The target is a 4-vinyl reductase (4VR) domain-containing protein from Myxococcia, possibly a single domain of the full protein: MYYPSDRKSLTARIQAPFVLAEIRALRSSIFKKTQEVQTALAIADKIEQSYDLNRADLFIPANDTWCAILEPFAMTVLTGTLRRIGYEIFPQYMSILGIPPANVRAAIDLKNGADLVRFICGAYSECVIGSDAGLLSPEVVGATVTVTDTTIIPCQLQMGVFLGAGKLTGLYRDNVLVEKRCRAKGDSACSYEFVF

The starting design is an 85-residue minibinder: VSEDERRALEDFLEAARGLIDDPEALRYYLRAARRLAEAYLRSGGSGLDAERRRIARESDEEGRIELNFAYQDVKDVLEAEARRR

This is the structural model for those sequences.
Amino acid sequence: MYYPSDRKSLTARIQAPFVLAEIRALRSSIFKKTQEVQTALAIADKIEQSYDLNRADLFIPANDTWCAILEPFAMTVLTGTLRRIGYEIFPQYMSILGIPPANVRAAIDLKNGADLVRFICGAYSECVIGSDAGLLSPEVVGATVTVTDTTIIPCQLQMGVFLGAGKLTGLYRDNVLVEKRCRAKGDSACSYEFVF
Amino acid sequence: VSEDERRALEDFLEAARGLIDDPEALRYYLRAARRLAEAYLRSGGSGLDAERRRIARESDEEGRIELNFAYQDVKDVLEAEARRR
């Protein structure tokens, strides 16, 4: 699993409600309170005390917030924890925006799974800014959409975000997604292939 | 299937009993993880994938969610063991 290793040199800033979505996703996780989870929750509590995370116009240092919350999971073998957290992020973010689950497809004008994938990719660029933020770059190749990921988000958590959004909207199921490339294996980017 | 893979999966299944706080989610997860591990030990990766599809057909939406997490964790255990070789 790709995990950003040099947090302290990262200069990207992240939208405060996106950090709130991560915090709520962590709290909604049904994992037993392992040492990693307990450490992450303690970090999340401090961040929530330090910032008004409901302010959509507030961008905060990603290294000291988003990345800090995930740091306890850097050495985990069972990446299902990160994927479970990711599964909850899109629903939590929609909730923070005041969009009920039944209304999500209409509220953001989603016609199909490819629209949802493109929406998530665009939302990243709006929520995480800076020269080192990276990109989620969608490309249509025949009947498939391939996403190239150079972002600060761990790839199992990122795949969780796409799959949780698919579940919430009903636009695709977990079996459409395959990871093709991974930075942890020496590739220049992670890549996710959606076959609709 | 090697003895090292068997030991790794058995250790995982024991540890997984303490992984999830929600008893209903834990029950779905453990049933899936156990069946997937047993299928791998009998028939390798093709057995694992066939059993995943079988469990999915038997399951409601919540069961399929836990299946997907269990499938990923079983694969992670096997990948970690393969890297030790």

The site is a largely helical, basic face of the target, bordered by loops. Binder helix 4 supplies most of the starting contacts, meeting target T79, G80, R83, R84, Y87, K167 and D174. Binder helix 1 reaches target L78, and the binder loop that follows it lies against target I30, F31 and K32. All structures and changes in binding described here are computational predictions, and none has been checked by experiment. Each variant is built on, and compared with, the current lead, which is initially the starting design.

## Variant 1: D21N

Binder D21, in the loop after helix 1, makes a backbone hydrogen bond with target I30 and rests against K32. Replacing its carboxylate with an amide is computed to be about neutral, and the lead is unchanged. N21 keeps the hydrogen bond and leans on I30 instead of K32, while binder I20 reaches target R84 and binder E61 pairs with target R173. A backbone bond needs no side-chain charge, which probably explains the tolerance.

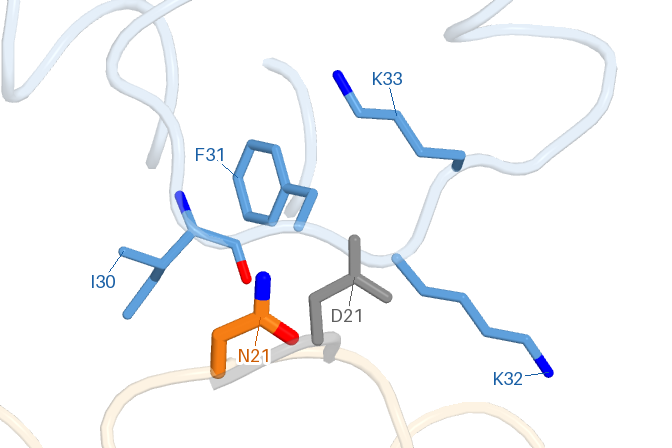
The D21N substitution near target I30, F31, K32 and K33, with the old side chain in gray, the new one in orange and target residues in blue. Only one of the repeated predictions is pictured each time, with dashes for its possible hydrogen bonds; the description keeps to bonds found in a majority of the models.

## Variant 2: Y29Q

Binder Y29, on helix 2, only grazes target R84. Glutamine here is expected to hurt binding and is not kept. The variant has no reliably modelled complex, and so faint an original contact explains little. The aromatic ring may help support the binder's own structure.

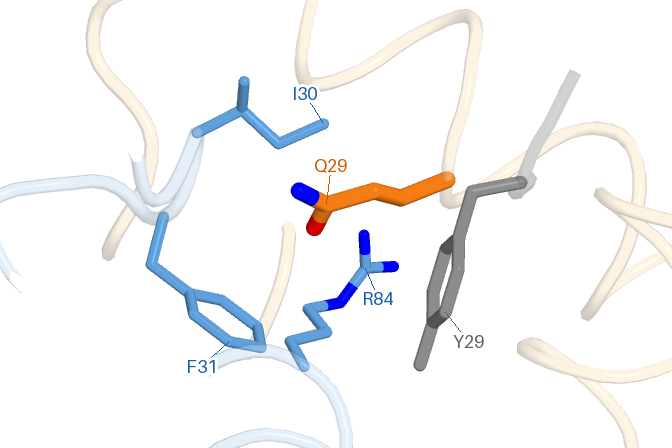
Y29Q laid onto the earlier design's pose, with target I30, F31 and R84.

## Variant 3: Y29E and D73V

Y29, at the edge of target R84, now changes together with binder D73, which lies on helix 4, touches target L78 and hydrogen-bonds to the backbone of G80. The pair brings a large predicted loss and is discarded. No dependable pose emerges. Valine cannot accept a hydrogen bond through its side chain, and the ring at 29 is again missing, but the cost cannot be divided between the substitutions.

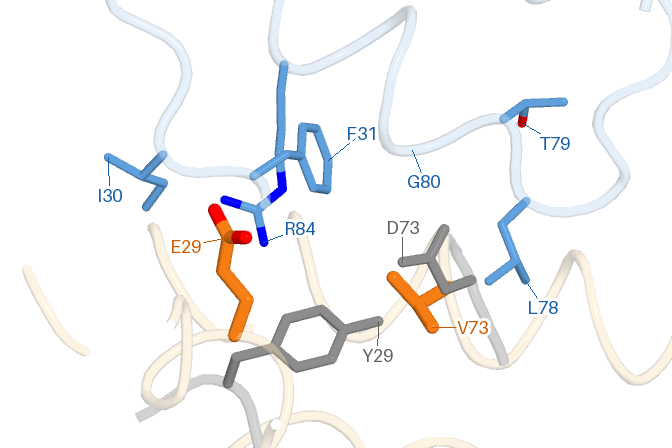
Y29E and D73V laid onto the earlier design's pose, with target I30, F31, L78, T79, G80 and R84.

## Variant 4: L19M and F69L

Binder L19 is a loop residue touching target F31, and binder F69, on helix 4, lies against target R83, R84 and Y87. The double variant underperforms in silico and is set aside. Its placement on the target is uncertain. A flat ring suits a bed of arginine and tyrosine side chains, which leucine may cover less well, although L19M could equally be responsible.

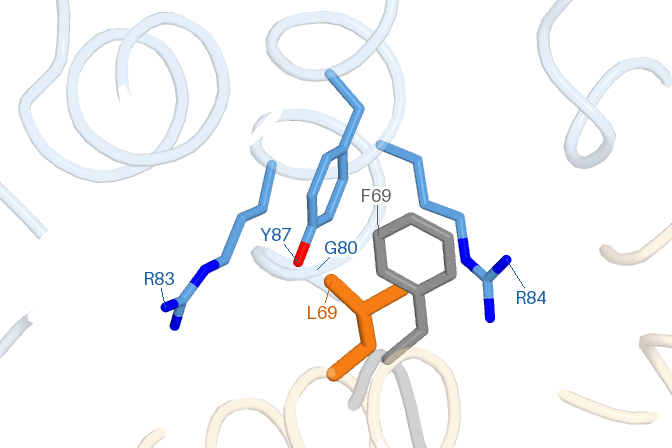
The F69L substitution among target G80, R83, R84 and Y87.

## Variant 5: D76T

On helix 4, binder D76 sits against target T79 and hydrogen-bonds to both its backbone and its side chain. Threonine is computed to be unfavorable, so aspartate stays. The model cannot place this variant with confidence. A carboxylate can accept bonds from a backbone amide and a hydroxyl at once, an arrangement that threonine's lone hydroxyl probably cannot reproduce.

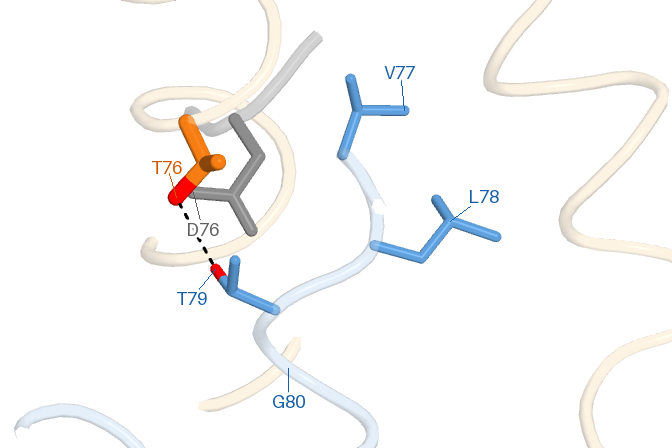
The D76T substitution beside target V77, L78, T79 and G80.

## Variant 6: N68S

Binder N68, on helix 4, rests against target D174. Serine gives a predicted gain, and this variant becomes the current lead. S68 hydrogen-bonds to target R83 in place of the D174 contact. Elsewhere, binder Q72 gains a hydrogen bond to target Q156 and binder D76 meets target L78, while binder L19 leaves target F31. The likely benefit is an oxygen well placed to accept a bond from the arginine.

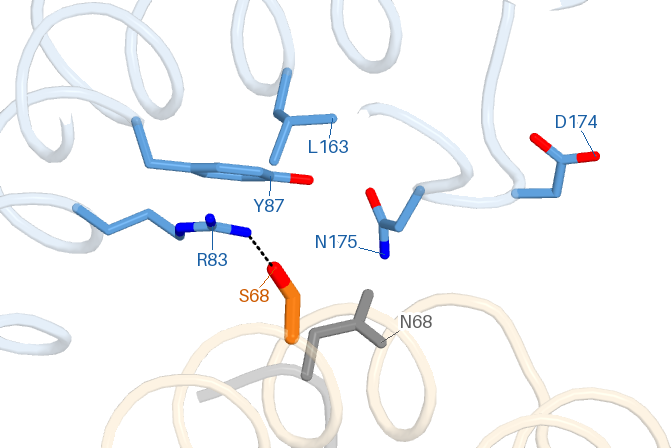
The N68S substitution with target R83, Y87, L163, D174 and N175.

## Variant 7: L19E

In the current lead, binder L19 makes a backbone hydrogen bond with target K32. Glutamate is expected to hurt binding severely and is rejected. E19 merely brushes target I30, F31 and K32. Binder D22 loses its contact with target I30, Q72 its bond to T79 and D73 its contact with L78, although binder R52 and Q72 pick up target V176 and R83, respectively. Such scattered changes suggest that replacing leucine disturbs the loop and shifts the whole binder.

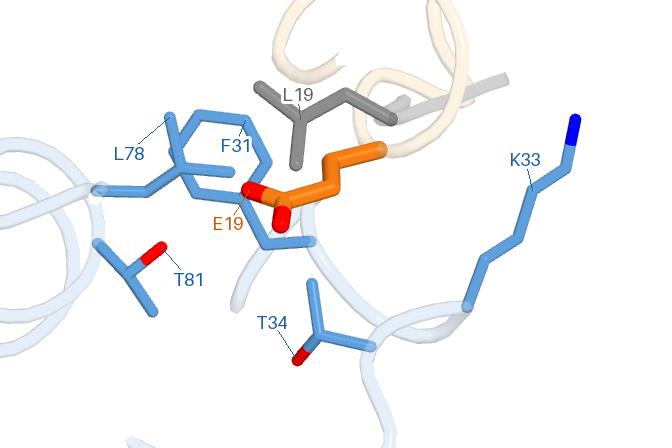
The L19E substitution near target F31, K33, T34, L78 and T81.

## Variant 8: E3D

Binder E3, near the start of helix 1, has no persistent contact with the target. Shortening it to aspartate leaves predicted binding essentially unchanged, and the lead stands. D3 makes no lasting contact either, consistent with a charge-preserving change away from the interface.

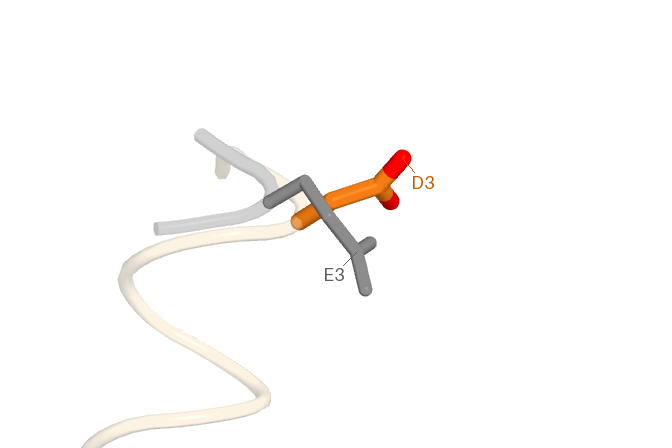
The E3D substitution, with no target residue close enough to be drawn.

## Variant 9: L19Y

Binder L19, whose backbone bonds to target K32, is here replaced by an aromatic residue. The result is a predicted loss, and leucine is retained. Y19 preserves the backbone bond and adds packing against target L78, so the contacts do not account for the outcome. Since glutamate also fares poorly, the loop may depend on leucine's particular size and shape.

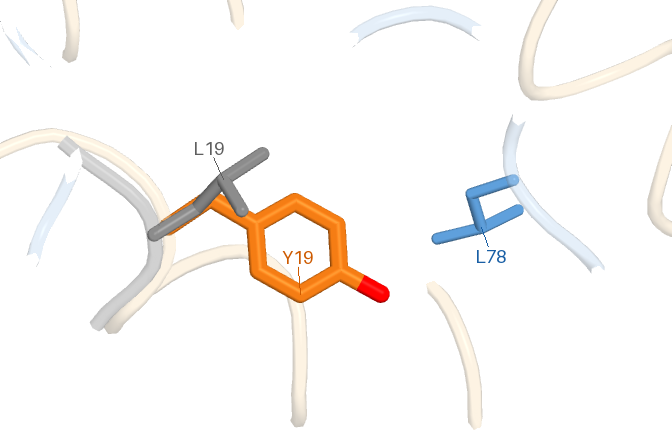
The L19Y substitution next to target L78.

## Variant 10: E62D and S68D

Both positions lie on binder helix 4, where E62 forms a salt bridge with target K167 and S68 hydrogen-bonds to target R83. This variant outperforms the current lead in silico and replaces it. D62 keeps the K167 bridge, and D68 forms a salt bridge with R83. Binder Q72 now packs against R83 and gives up its hydrogen bond to target Q156. Charge pairing at 68 is a plausible source of the gain, but neither substitution is tested alone.

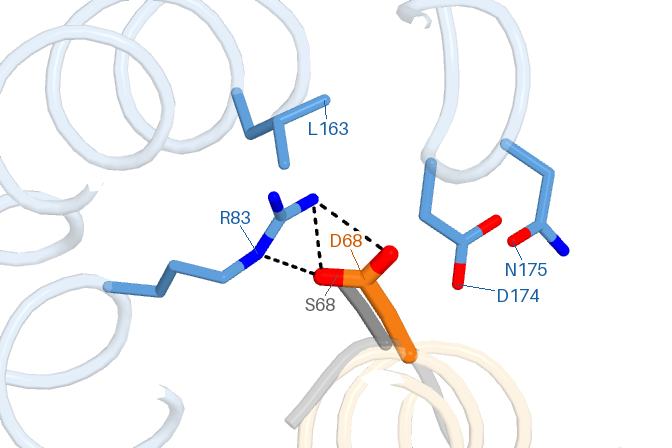
The S68D substitution with target R83, L163, D174 and N175.

## Variant 11: E61Y

Binder E61, on helix 4, lies against target K167. Tyrosine at this position is computed to be unfavorable and is not carried forward. Y61 nevertheless packs against and hydrogen-bonds to both K167 and N175, and binder Q72 gains a bond to target R83. Binder R64 moves away from the like charge of target R173, while binder I65 loses K167. The richer contacts do not explain the result, though removing an acid beside a basic patch may outweigh them.

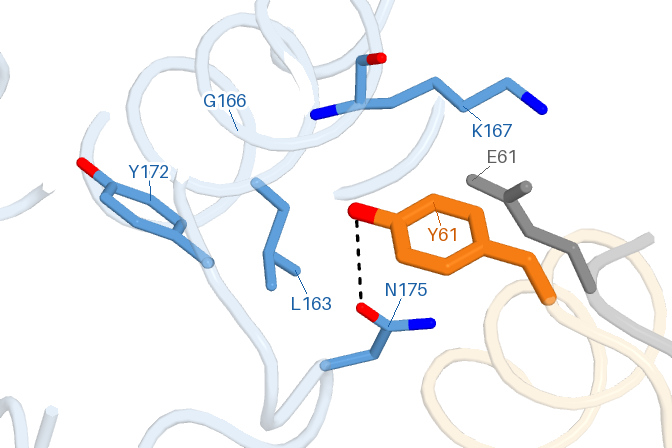
The E61Y substitution with target L163, G166, K167, Y172 and N175.

## Variant 12: R52D

Binder R52, on helix 3, holds no consistent contact with the target in the current lead. Reversing its charge produces a large predicted loss, and the variant is dropped. No trustworthy complex is available to interpret. The positive charge may matter at longer range, or may stabilize the binder beside its acidic helix 4.

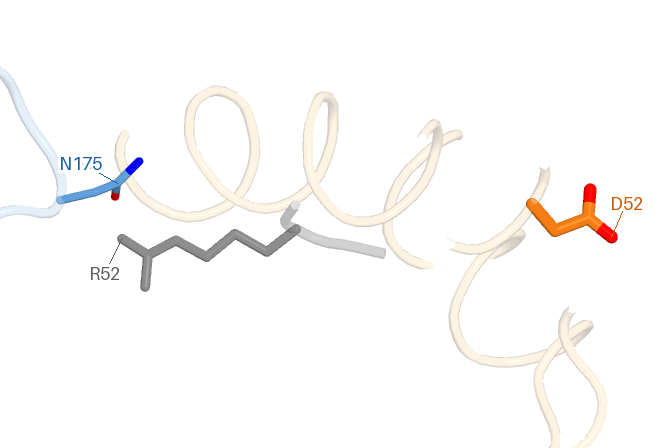
R52D laid onto the earlier design's pose, with target N175.

## Variant 13: R52I

The same arginine, still without a stable target partner, is exchanged for a branched hydrophobic residue. This too underperforms in silico, though less sharply, and R52 remains. I52 packs on target V176. Binder L19 meets target L78, binder E61 pairs with target K167, and binder R64 trades its proximity to target R173 for packing on N175. These contacts give no clear reason for a loss. The two variants together suggest that removing the positive charge is costly and reversing it costlier.

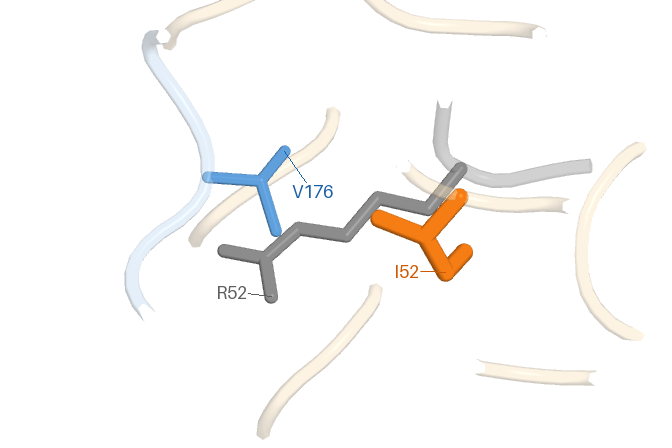
R52I near target V176, with the old binder laid onto the new pose.

## Variant 14: I65A

Binder I65, on helix 4, packs against target Y87 and K167, and its backbone hydrogen-bonds to D174. Trimming it to alanine is expected to help binding, making this variant the current lead. A65 retains only the Y87 contact, so the gain does not come from added contacts at this position. Alanine favors helices more than isoleucine does, and its small size may let helix 4 settle more comfortably against the target.

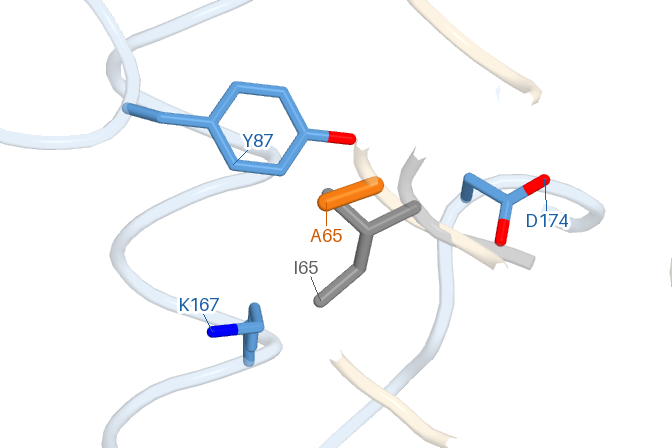
The I65A substitution with target Y87, K167 and D174.

## Variant 15: F12L

Binder F12 extends from helix 1 onto target L78. Leucine is computed to be strongly unfavorable and is not adopted. L12 still touches L78, and binder L19 and D68 gain packing on target F31 and D174, respectively. However, binder Q72 loses its hydrogen bond to target T79, and binder D76 its contact with V77. The larger ring may act as a spacer that holds helix 4 in register with this part of the target.

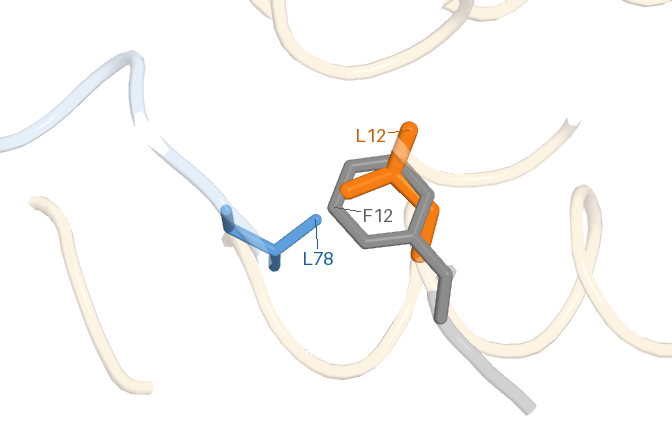
The F12L substitution against target L78.

## Variant 16: Q72D

Binder Q72, on helix 4, hydrogen-bonds to target T79 and packs against R83 and Q156. Aspartate brings a steep predicted loss, so glutamine is kept. The variant yields no convincing pose. Despite the nearby arginine, aspartate may be too short to span these partners, and it cannot donate a side-chain hydrogen bond. It also adds charge to a stretch already carrying binder D68, D73 and D76.

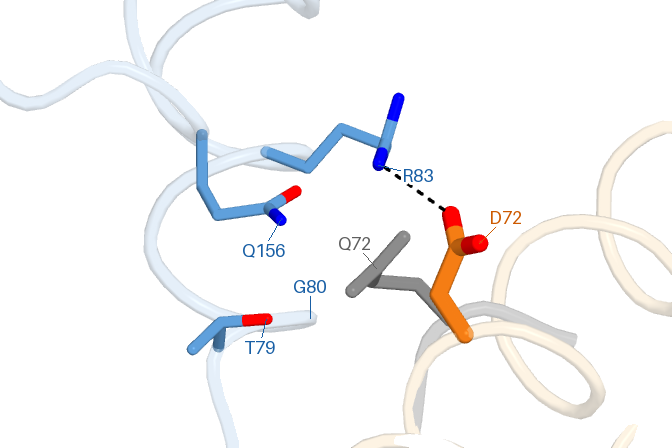
The Q72D substitution with target T79, G80, R83 and Q156.

## The resulting design

The best design overall is variant 14, which carries E62D, I65A and N68D, the last reached by way of serine: VSEDERRALEDFLEAARGLIDDPEALRYYLRAARRLAEAYLRSGGSGLDAERRRIARESDEDGRAELDFAYQDVKDVLEAEARRR

It far outperforms the starting design in silico, and its interface is modelled with confidence. In this model, binder R52 and R64 both form salt bridges with target D174, offering a possible reason for the sensitivity of position 52. Binder D68 also hydrogen-bonds to target Y87, although it remains close to the like charge of D174.

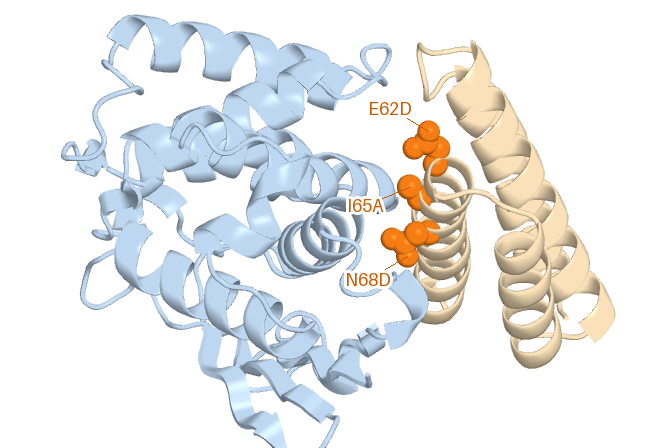
The whole final complex, with the target in pale blue, the binder in pale orange and side chains that differ from the start as orange spheres.

## What the target wants from a binder

The predictions favor a helix that presents acids to the target's basic residues: binder E61 to R173, D62 to K167, E66 to R84, D68 to R83 and E79 to K185. Between these, they favor a small residue at binder 65 against target Y87, and they retain F69 over target R83, R84 and Y87. Target L78, T79 and G80 are met by the hydrogen bonds and packing of binder Q72, D73 and D76, alongside the aromatic F12. The evidence for F69 and D73 is weaker, since each is changed only in a pair.

Around the edge, the models favor keeping binder L19, Y29 and R52, even where their direct contacts look modest, while conservative changes at 3 and 21 are tolerated. They argue against a smaller residue at 12, threonine at 76, tyrosine at 61 and acids at 19, 52 or 72. Negative charge is thus expected to help only where it is well positioned, and additional contacts are no guarantee of better predicted binding.